The starting design is an 85-residue minibinder that lays two helices along a largely helical face of its target, an ESAT-6-like protein from Lachnospiraceae.

Target sequence: MATIKVDSTAIREKAATFDSIATNIENYTEEIEREIQGMKSVWEGDAAESSVAKFENFKRAFAERKETIRNYAQFLRNAAEAYDNSERNIQNGANE

Starting binder sequence: MTLEELEEIKDDVEEYLDENLDEQKERTEWFDKAIKKAAKKNSKMKEFYEILYKRLDKLEEKILKAMKDMLKDLDEAIKEKKKKQ

The predicted pose of the binder on its target:
Amino acid sequence: MATIKVDSTAIREKAATFDSIATNIENYTEEIEREIQGMKSVWEGDAAESSVAKFENFKRAFAERKETIRNYAQFLRNAAEAYDNSERNIQNGANE
Amino acid sequence: MTLEELEEIKDDVEEYLDENLDEQKERTEWFDKAIKKAAKKNSKMKEFYEILYKRLDKLEEKILKAMKDMLKDLDEAIKEKKKKQ
Repeated sequence: MATIKVDSTAIREKAATFDSIATNIENYTEEIEREIQGMKSVWEGDAAESSVAKFENFKRAFAERKETIRNYAQFLRNAAEAYDNSERNIQNGANE
Repeated sequence: MTLEELEEIKDDVEEYLDENLDEQKERTEWFDKAIKKAAKKNSKMKEFYEILYKRLDKLEEKILKAMKDMLKDLDEAIKEKKKKQ
């Protein structure tokens, strides 16, 4: 199966993919929020208010998941950088 | 990355995955009740809840796939680290 390879370019491309997914989650959540706010302006009553309150709880959960995905993308970029730095240090040691 | 660091990240992702699945179940139960109540009073609200639930379910599917992909990567990295011990 695919591994986290010594090729830092591939690791960085995977990180970009996870960031794109996080951005899609954010955009989709914002779109849904706008639809719910539009419902508030047209629909009144306890059902509309309870729906808005419940969606705020869902939104917080989705934001946490989005951040988890972004943190993992950053972890991948840090791993790629550490690999690049290690390769540079090996070359410097060989020159001495 | 140390084996300990990889296992800690994996534990965090597994915890988030479990929470995500629990939240998905809670969300489904809430919408089932809301749709049943709306069906008795207001067909426009019933339709709204159905559409909203499907959109949230699609969003959840994207999150779940991403987290499972992260776990697969982490499991493979941990396995490789253990071979060097």

Every structure and binding outcome here is computed, and none has been measured. The binder's second helix sets Phe48, Leu52, Leu56, Leu59, Ile63 and Met70 against a hydrophobic strip that runs from target Met39, past Ile32 and Phe62, to Phe18 and Tyr72. The first helix lies alongside, with binder Trp30 near target Lys54 and binder Phe31 on target Phe58. Salt bridges to target Lys14, Glu31, Glu35 and Arg65 border the strip.

## Step 1: L59E and M67A

The affinity of the L59E, M67A variant is estimated to be far lower than that of the starting design, which remains the running best. Binder Leu59 had rested among target Ile25, Tyr28 and Phe62, and binder Met67 against target Arg65 and Thr68. The variant cannot be placed reliably on the target. Burying a carboxylate among nonpolar side chains is a likely cost, although trimming the methionine may contribute.

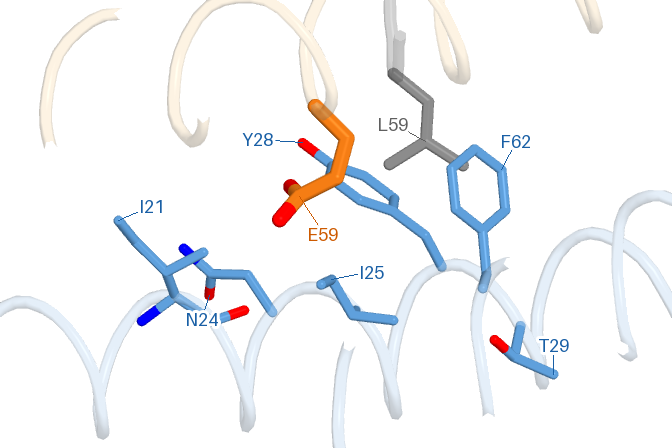
L59E, with the old side chain in gray, the new one in orange, and target residues including Ile25, Tyr28 and Phe62 in blue. Only one of the repeated predictions is pictured each time, with dashes for its possible hydrogen bonds; the discussion ignores those that don't recur across predictions.

## Step 2: Y16F and R55K

Set against the running best, the Y16F, R55K variant is predicted to bind better, and both swaps are carried forward. Where binder Tyr16 touched target Thr68, the phenylalanine also reaches target Arg65, Ile69 and Tyr72, perhaps settling closer without the hydroxyl. Binder Lys55 keeps the arginine's contact with target Tyr28 and its salt bridge to Glu31, but gives up Ile32 and Glu35. Neither swap can be credited alone.

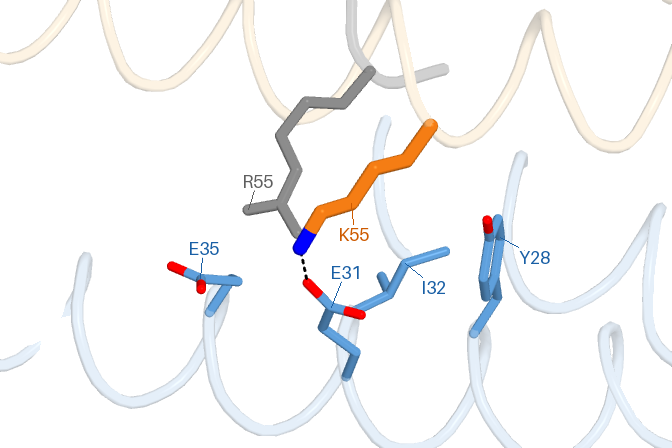
R55K beside target Tyr28, Glu31, Ile32 and Glu35.

## Step 3: M70Y

The prediction classes M70Y as affinity-enhancing, and it joins the running best. The methionine lay against target Phe18, Tyr72 and Phe75, whereas the tyrosine keeps Phe18 and reaches target Lys14 and Leu76. This swap comes alone, so the gain is its own, plausibly because a broad ring fits well at this aromatic end of the strip.

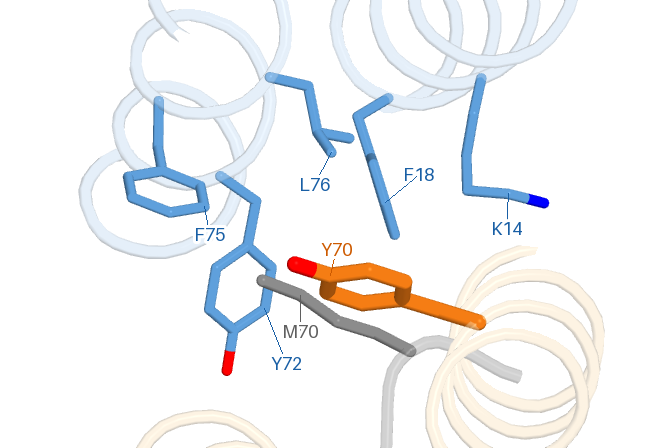
M70Y among target Lys14, Phe18, Tyr72, Phe75 and Leu76.

## Step 4: D12H, I51R and E60T

With D12H, I51R and E60T, the binder is expected to bind more strongly and becomes the running best. Binder His12 rests on target Tyr72 and hydrogen-bonds to it, where the aspartate only grazed it. Binder Arg51 turns a position with no lasting contact into a salt bridge with target Glu35. Binder Thr60 loses the glutamate's bridge to target Arg65, but binder Glu19 and Glu23 now pair with that arginine. The gain may be shared among these changes.

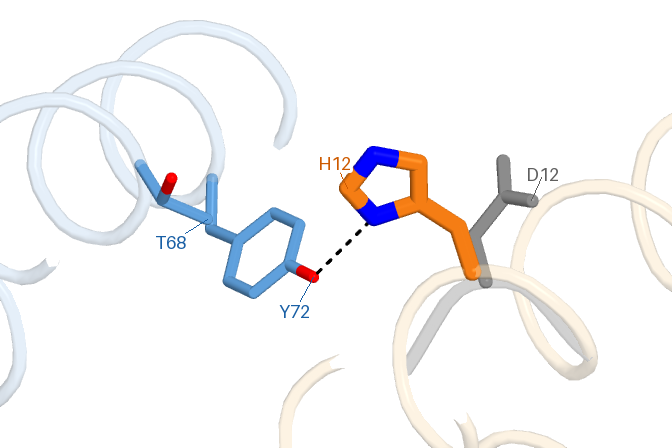
D12H next to target Thr68 and Tyr72.

## Step 5: F48L, L59M and K84R

F48L, L59M and K84R leave predicted binding about equally good and are not kept. Binder Leu48 holds target Glu35 and Met39 but lacks the phenylalanine's reach to Trp43 and Phe55. Binder Met59 still meets target Ile25, Tyr28 and Phe62, suggesting that a flexible nonpolar chain can stand in for leucine. Binder position 84 makes no stable contact in either form.

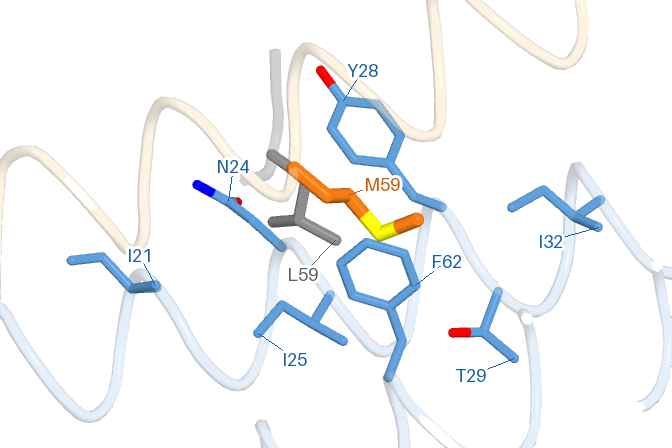
L59M with surrounding target residues, including Ile25, Tyr28 and Phe62.

## Step 6: F31H, L56V and A66Y

Estimated affinity falls far below that of the running best with F31H, L56V and A66Y, so all are dropped. Previously, binder Phe31 met target Phe55 and Phe58, binder Leu56 met target Ile32 and Phe62, and binder Ala66 met target Phe18. No dependable complex emerges for the variant. A more polar ring, a shortened side chain and crowding at the former alanine are all possible causes.

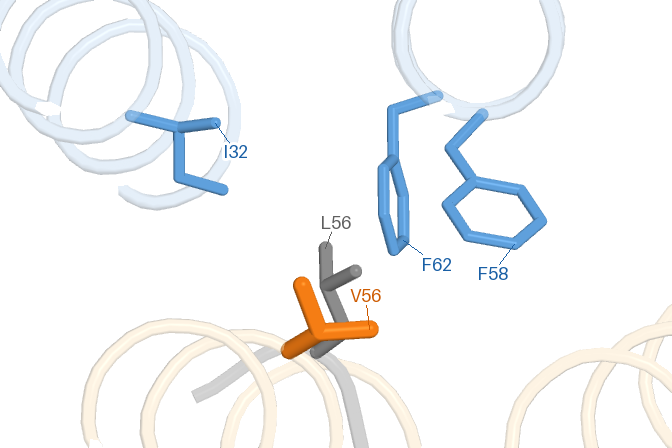
L56V facing target Ile32, Phe58 and Phe62.

## Step 7: I9M, F16A and Y70A

The modelled binding of the I9M, F16A, Y70A variant is judged roughly equivalent, and the running best stands. Binder Ala16 retains only target Thr68, while binder Ala70 keeps target Phe18 and Tyr72 but loses Leu76. Binder Met9 adds target Tyr72 to Phe75, and binder Met1 and Leu6 find new contacts nearby. These may offset the missing rings, neither of which appears indispensable in this combination.

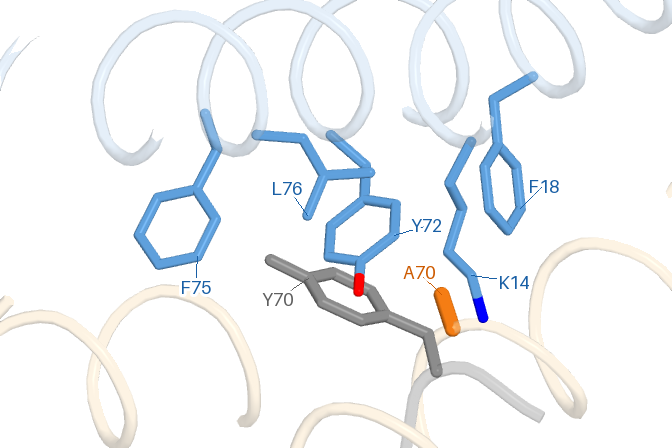
Y70A among target Lys14, Phe18, Tyr72, Phe75 and Leu76.

## Step 8: I9L, F31L and Y70I

Together, I9L, F31L and Y70I are predicted to be strongly affinity-reducing and are discarded. Binder Leu31 keeps target Phe55 but loses Phe58. Binder Ile70 leaves target Tyr72 and Leu76 for Thr17 while staying on Phe18, and binder Leu9 moves from target Phe75 to Tyr72 and Leu76. The pattern suggests that the binder has shifted on the target, with no single swap identifiable as the cause.

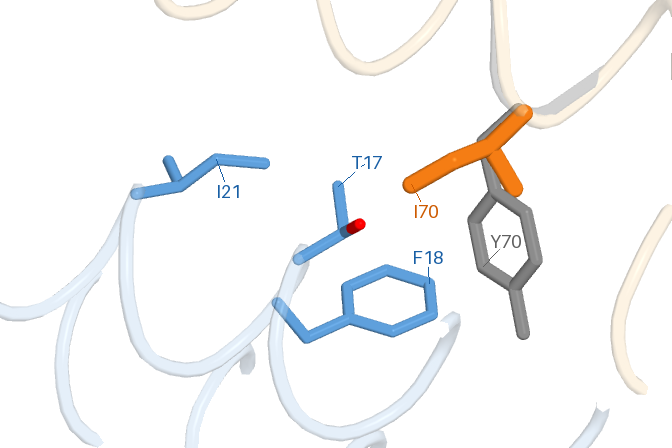
Y70I near target Thr17, Phe18 and Ile21, with the old binder laid onto the new pose.

## Step 9: M45I and K55Y

The M45I, K55Y variant is computed to bind about as strongly as the running best, which is retained. Binder Ile45 touches target Trp43 as the methionine did. Binder Tyr55 gives up the lysine's salt bridges to target Glu31 and Glu35, lying instead against Glu31 and Ile32. Added packing may make up for the lost charge pairing.

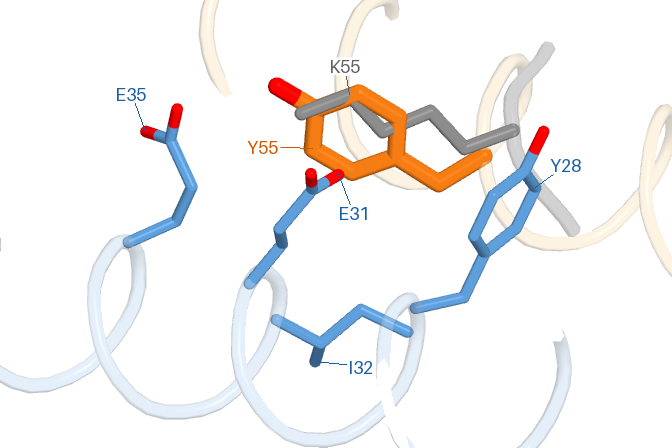
K55Y beside target Tyr28, Glu31, Ile32 and Glu35.

## Step 10: F31Y, L52F and Y70L

F31Y, L52F and Y70L yield a far weaker predicted binder and are not carried forward. Binder Tyr31 no longer holds target Phe55 and Phe58, possibly because its hydroxyl is poorly accommodated by those nonpolar rings. Binder Phe52 keeps target Phe55 but loses Ile32, and binder Leu70 retains only target Phe18. Packing thus thins at every changed site.

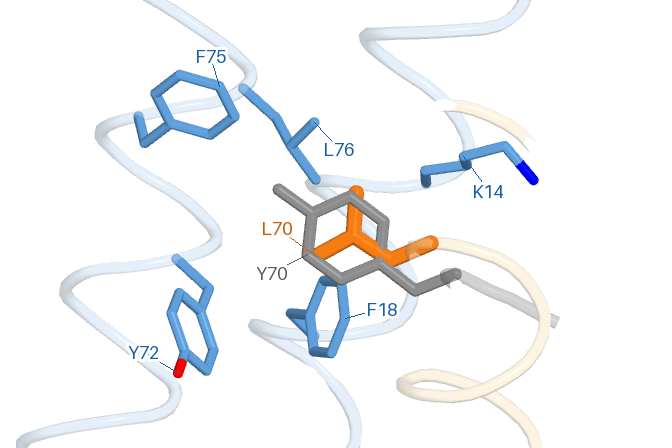
Y70L among target Lys14, Phe18, Tyr72, Phe75 and Leu76.

## Step 11: E23N, R51N and I63A

The affinity of the E23N, R51N, I63A variant is estimated to be much lower, and the running best is unchanged. The swaps remove the charges that paired binder Glu23 with target Arg65 and binder Arg51 with target Glu35. They also truncate binder Ile63, which sat against target Phe62 and Ile69. The variant's placement is too uncertain to show which loss matters most.

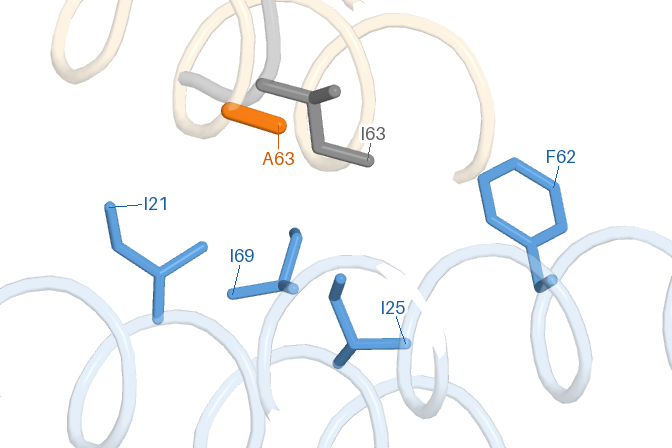
I63A with target Ile21, Ile25, Phe62 and Ile69.

## Step 12: W30F, Y49Q and L59N

Compared with the running best, the W30F, Y49Q, L59N variant has worse predicted binding and is set aside. Binder Phe30 loses the tryptophan's contact with target Ser51, while binder Gln49 loses the tyrosine's hydrogen bond to that serine and only brushes target Phe55. Binder Asn59 still reaches target Ile25, Tyr28 and Phe62, but an amide probably suits this nonpolar setting less well than leucine.

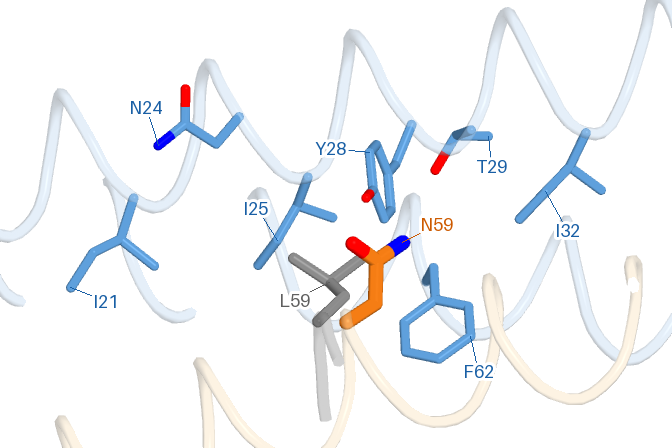
L59N with surrounding target residues, including Ile25, Tyr28 and Phe62.

## Step 13: M45F, Y49V and A66K

The computation classes M45F, Y49V and A66K as sharply affinity-reducing in combination, and none is kept. Binder Phe45 adds target Met39 to Trp43, but binder Val49 loses the tyrosine's hold on target Ser51 and Phe55. Binder Lys66 still touches target Phe18, now with a long, charged chain in place of a methyl group. Either of the latter changes could outweigh the extra packing.

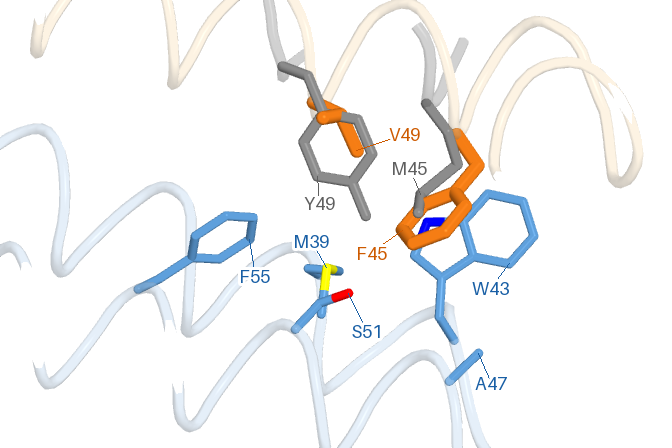
M45F and Y49V near target Met39, Trp43, Ala47, Ser51 and Phe55.

## Step 14: E23D

With E23D, the binder is expected to bind about as strongly as before, so the running best keeps Glu23. The aspartate preserves the salt bridge to target Arg65. Arginine's long, flexible side chain can apparently pair with an acid of either length.

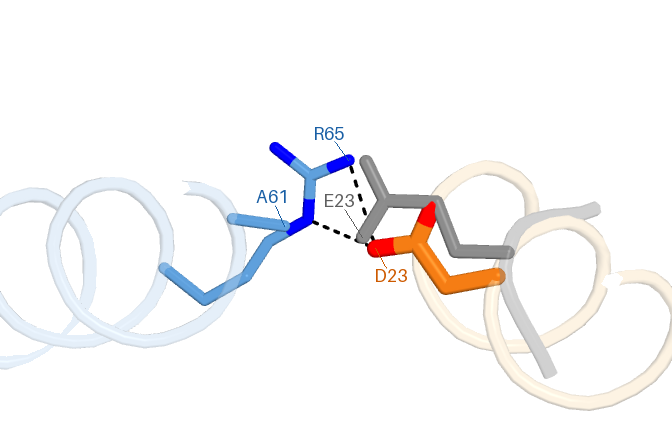
E23D opposite target Ala61 and Arg65.

## Step 15: M45E, L52Q and D69S

M45E, L52Q and D69S make the design a stronger predicted binder, and it becomes the running best. Binder Gln52 preserves the leucine's packing against target Ile32 and Phe55 while adding hydrogen bonds to target Tyr28 and Glu35. A polar group may suit this site because it finds partners there. Binder Glu45 touches target Met39 as well as Trp43, and binder Ser69 hydrogen-bonds to target Lys14, which the aspartate scarcely reached. The individual contributions remain unresolved.

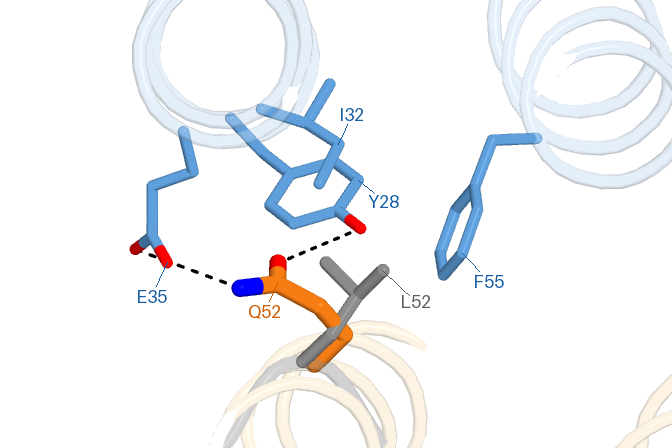
L52Q among target Tyr28, Ile32, Glu35 and Phe55.

## Step 16: E19D, L56V and L59F

For E19D, L56V and L59F, estimated affinity is far lower than that of the running best, and the swaps are dropped. Binder Asp19 loses the salt bridge to target Arg65, and binder Val56 loses target Phe58. Binder Phe59, although larger than leucine, loses target Asn24 and Phe62. The middle of the strip may therefore depend on shape as well as hydrophobicity.

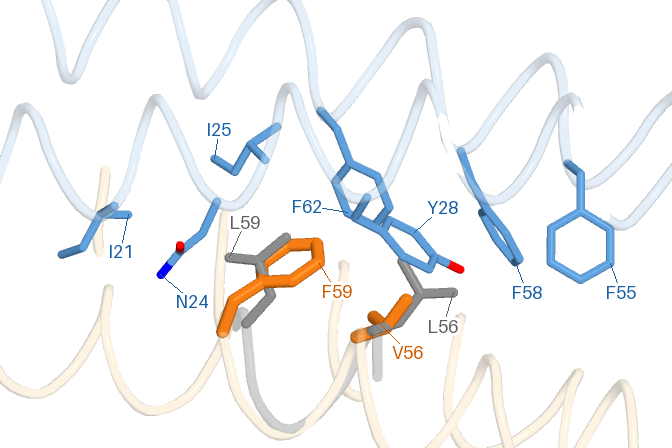
L59F and L56V with target residues including Ile25, Tyr28, Phe58 and Phe62.

## Step 17: I9R, F31W and S69A

The modelled binding of the I9R, F31W, S69A variant is judged worse, leaving the running best in place. Binder Arg9 still touches target Phe75, and binder Trp31 still meets target Phe55 and Phe58, while binder Ala69 loses the hydrogen bond to target Lys14. The contacts explain little, though a charge beside a nonpolar ring or the indole's extra bulk could be unfavorable.

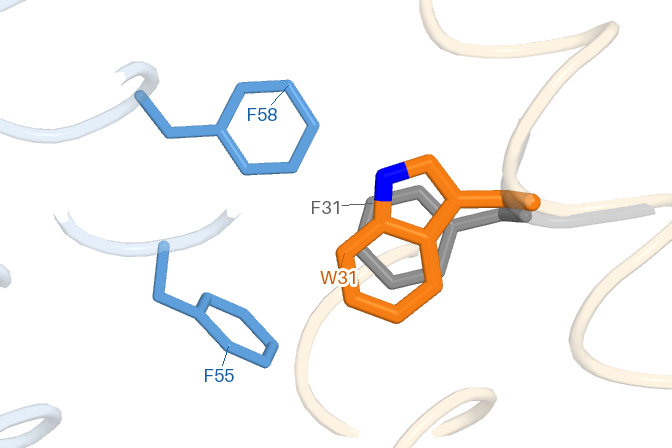
F31W against target Phe55 and Phe58.

## Step 18: S69E

S69E is predicted to be essentially affinity-neutral and is not adopted. The glutamate loses the serine's hydrogen bond to target Lys14 and finds no lasting contact of its own. That bond therefore seems to matter little, making it an unlikely explanation for step 15 or step 17.

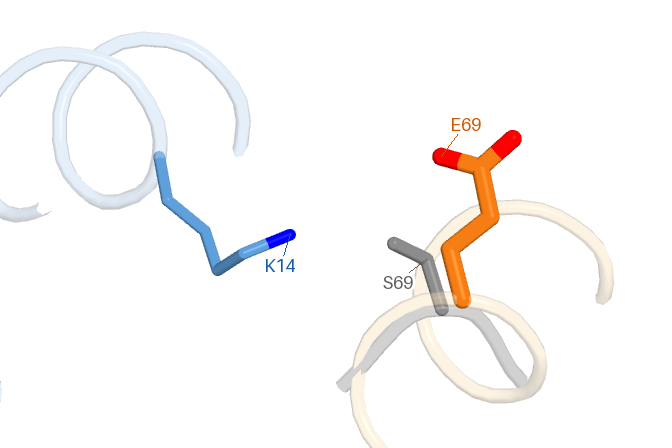
S69E near target Lys14.

## Step 19: E45K, F48Y and S69F

E45K, F48Y and S69F leave a much weaker binder in the prediction and are discarded. Binder Lys45 loses target Met39, binder Tyr48 loses target Ile32, and binder Phe69 makes no stable contact. Target Glu35 also loses its salt bridge with binder Arg51 and its hydrogen bond with binder Gln52. The added hydroxyl or the reversed charge may disturb this polar network.

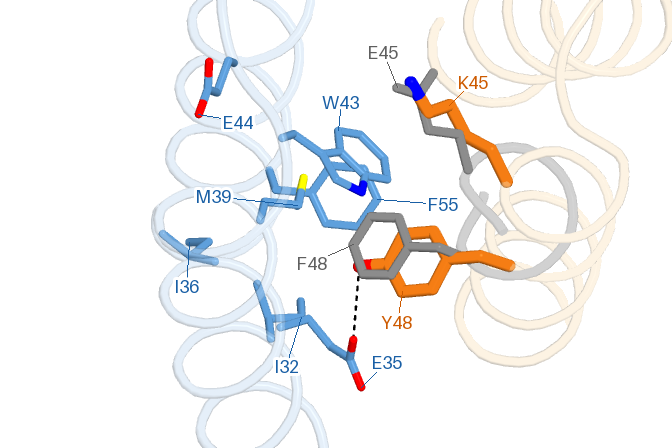
F48Y and E45K with target residues including Ile32, Glu35, Met39 and Trp43.

## The final design

The best design overall comes from step 15 and carries D12H, Y16F, M45E, I51R, L52Q, R55K, E60T, D69S and M70Y. It is predicted to bind far better than the starting design, with a confidently modelled interface.

Final binder sequence: MTLEELEEIKDHVEEFLDENLDEQKERTEWFDKAIKKAAKKNSKEKEFYERQYKKLDKLTEKILKAMKSYLKDLDEAIKEKKKKQ

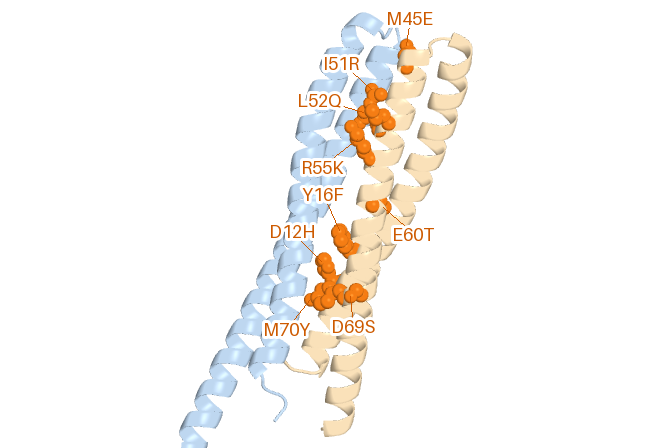
The whole final complex, with the target in pale blue, the binder in pale orange, and side chains that differ from the start as orange spheres.

The predictions favor a closely fitted nonpolar center: binder Phe31 against target Phe55 and Phe58, and binder Leu56 and Leu59 against target Tyr28 and Phe62, with methionine tolerated at binder position 59. Binder Phe48, Tyr49, Ile63 and Ala66 extend this surface. Every variant that alters binder position 31, 49, 56, 63 or 66 fares worse, although always alongside other swaps. Tyrosine at binder position 70 is the only isolated gain, yet both it and Phe16 can give way to alanine when I9M accompanies them.

Around that center, the predictions favor polar side chains with partners in reach: acids at binder positions 19 and 23 for target Arg65, binder His12 for target Tyr72, and binder Arg51, Gln52 and Lys55 for the patch formed by target Tyr28, Glu31 and Glu35. Binder positions 45, 55 and 69 allow some variation. The changes to avoid, on this evidence, are charged or polar groups without partners in the nonpolar center, shorter or bulkier replacements for its leucines, and combinations that disrupt the network around target Glu35.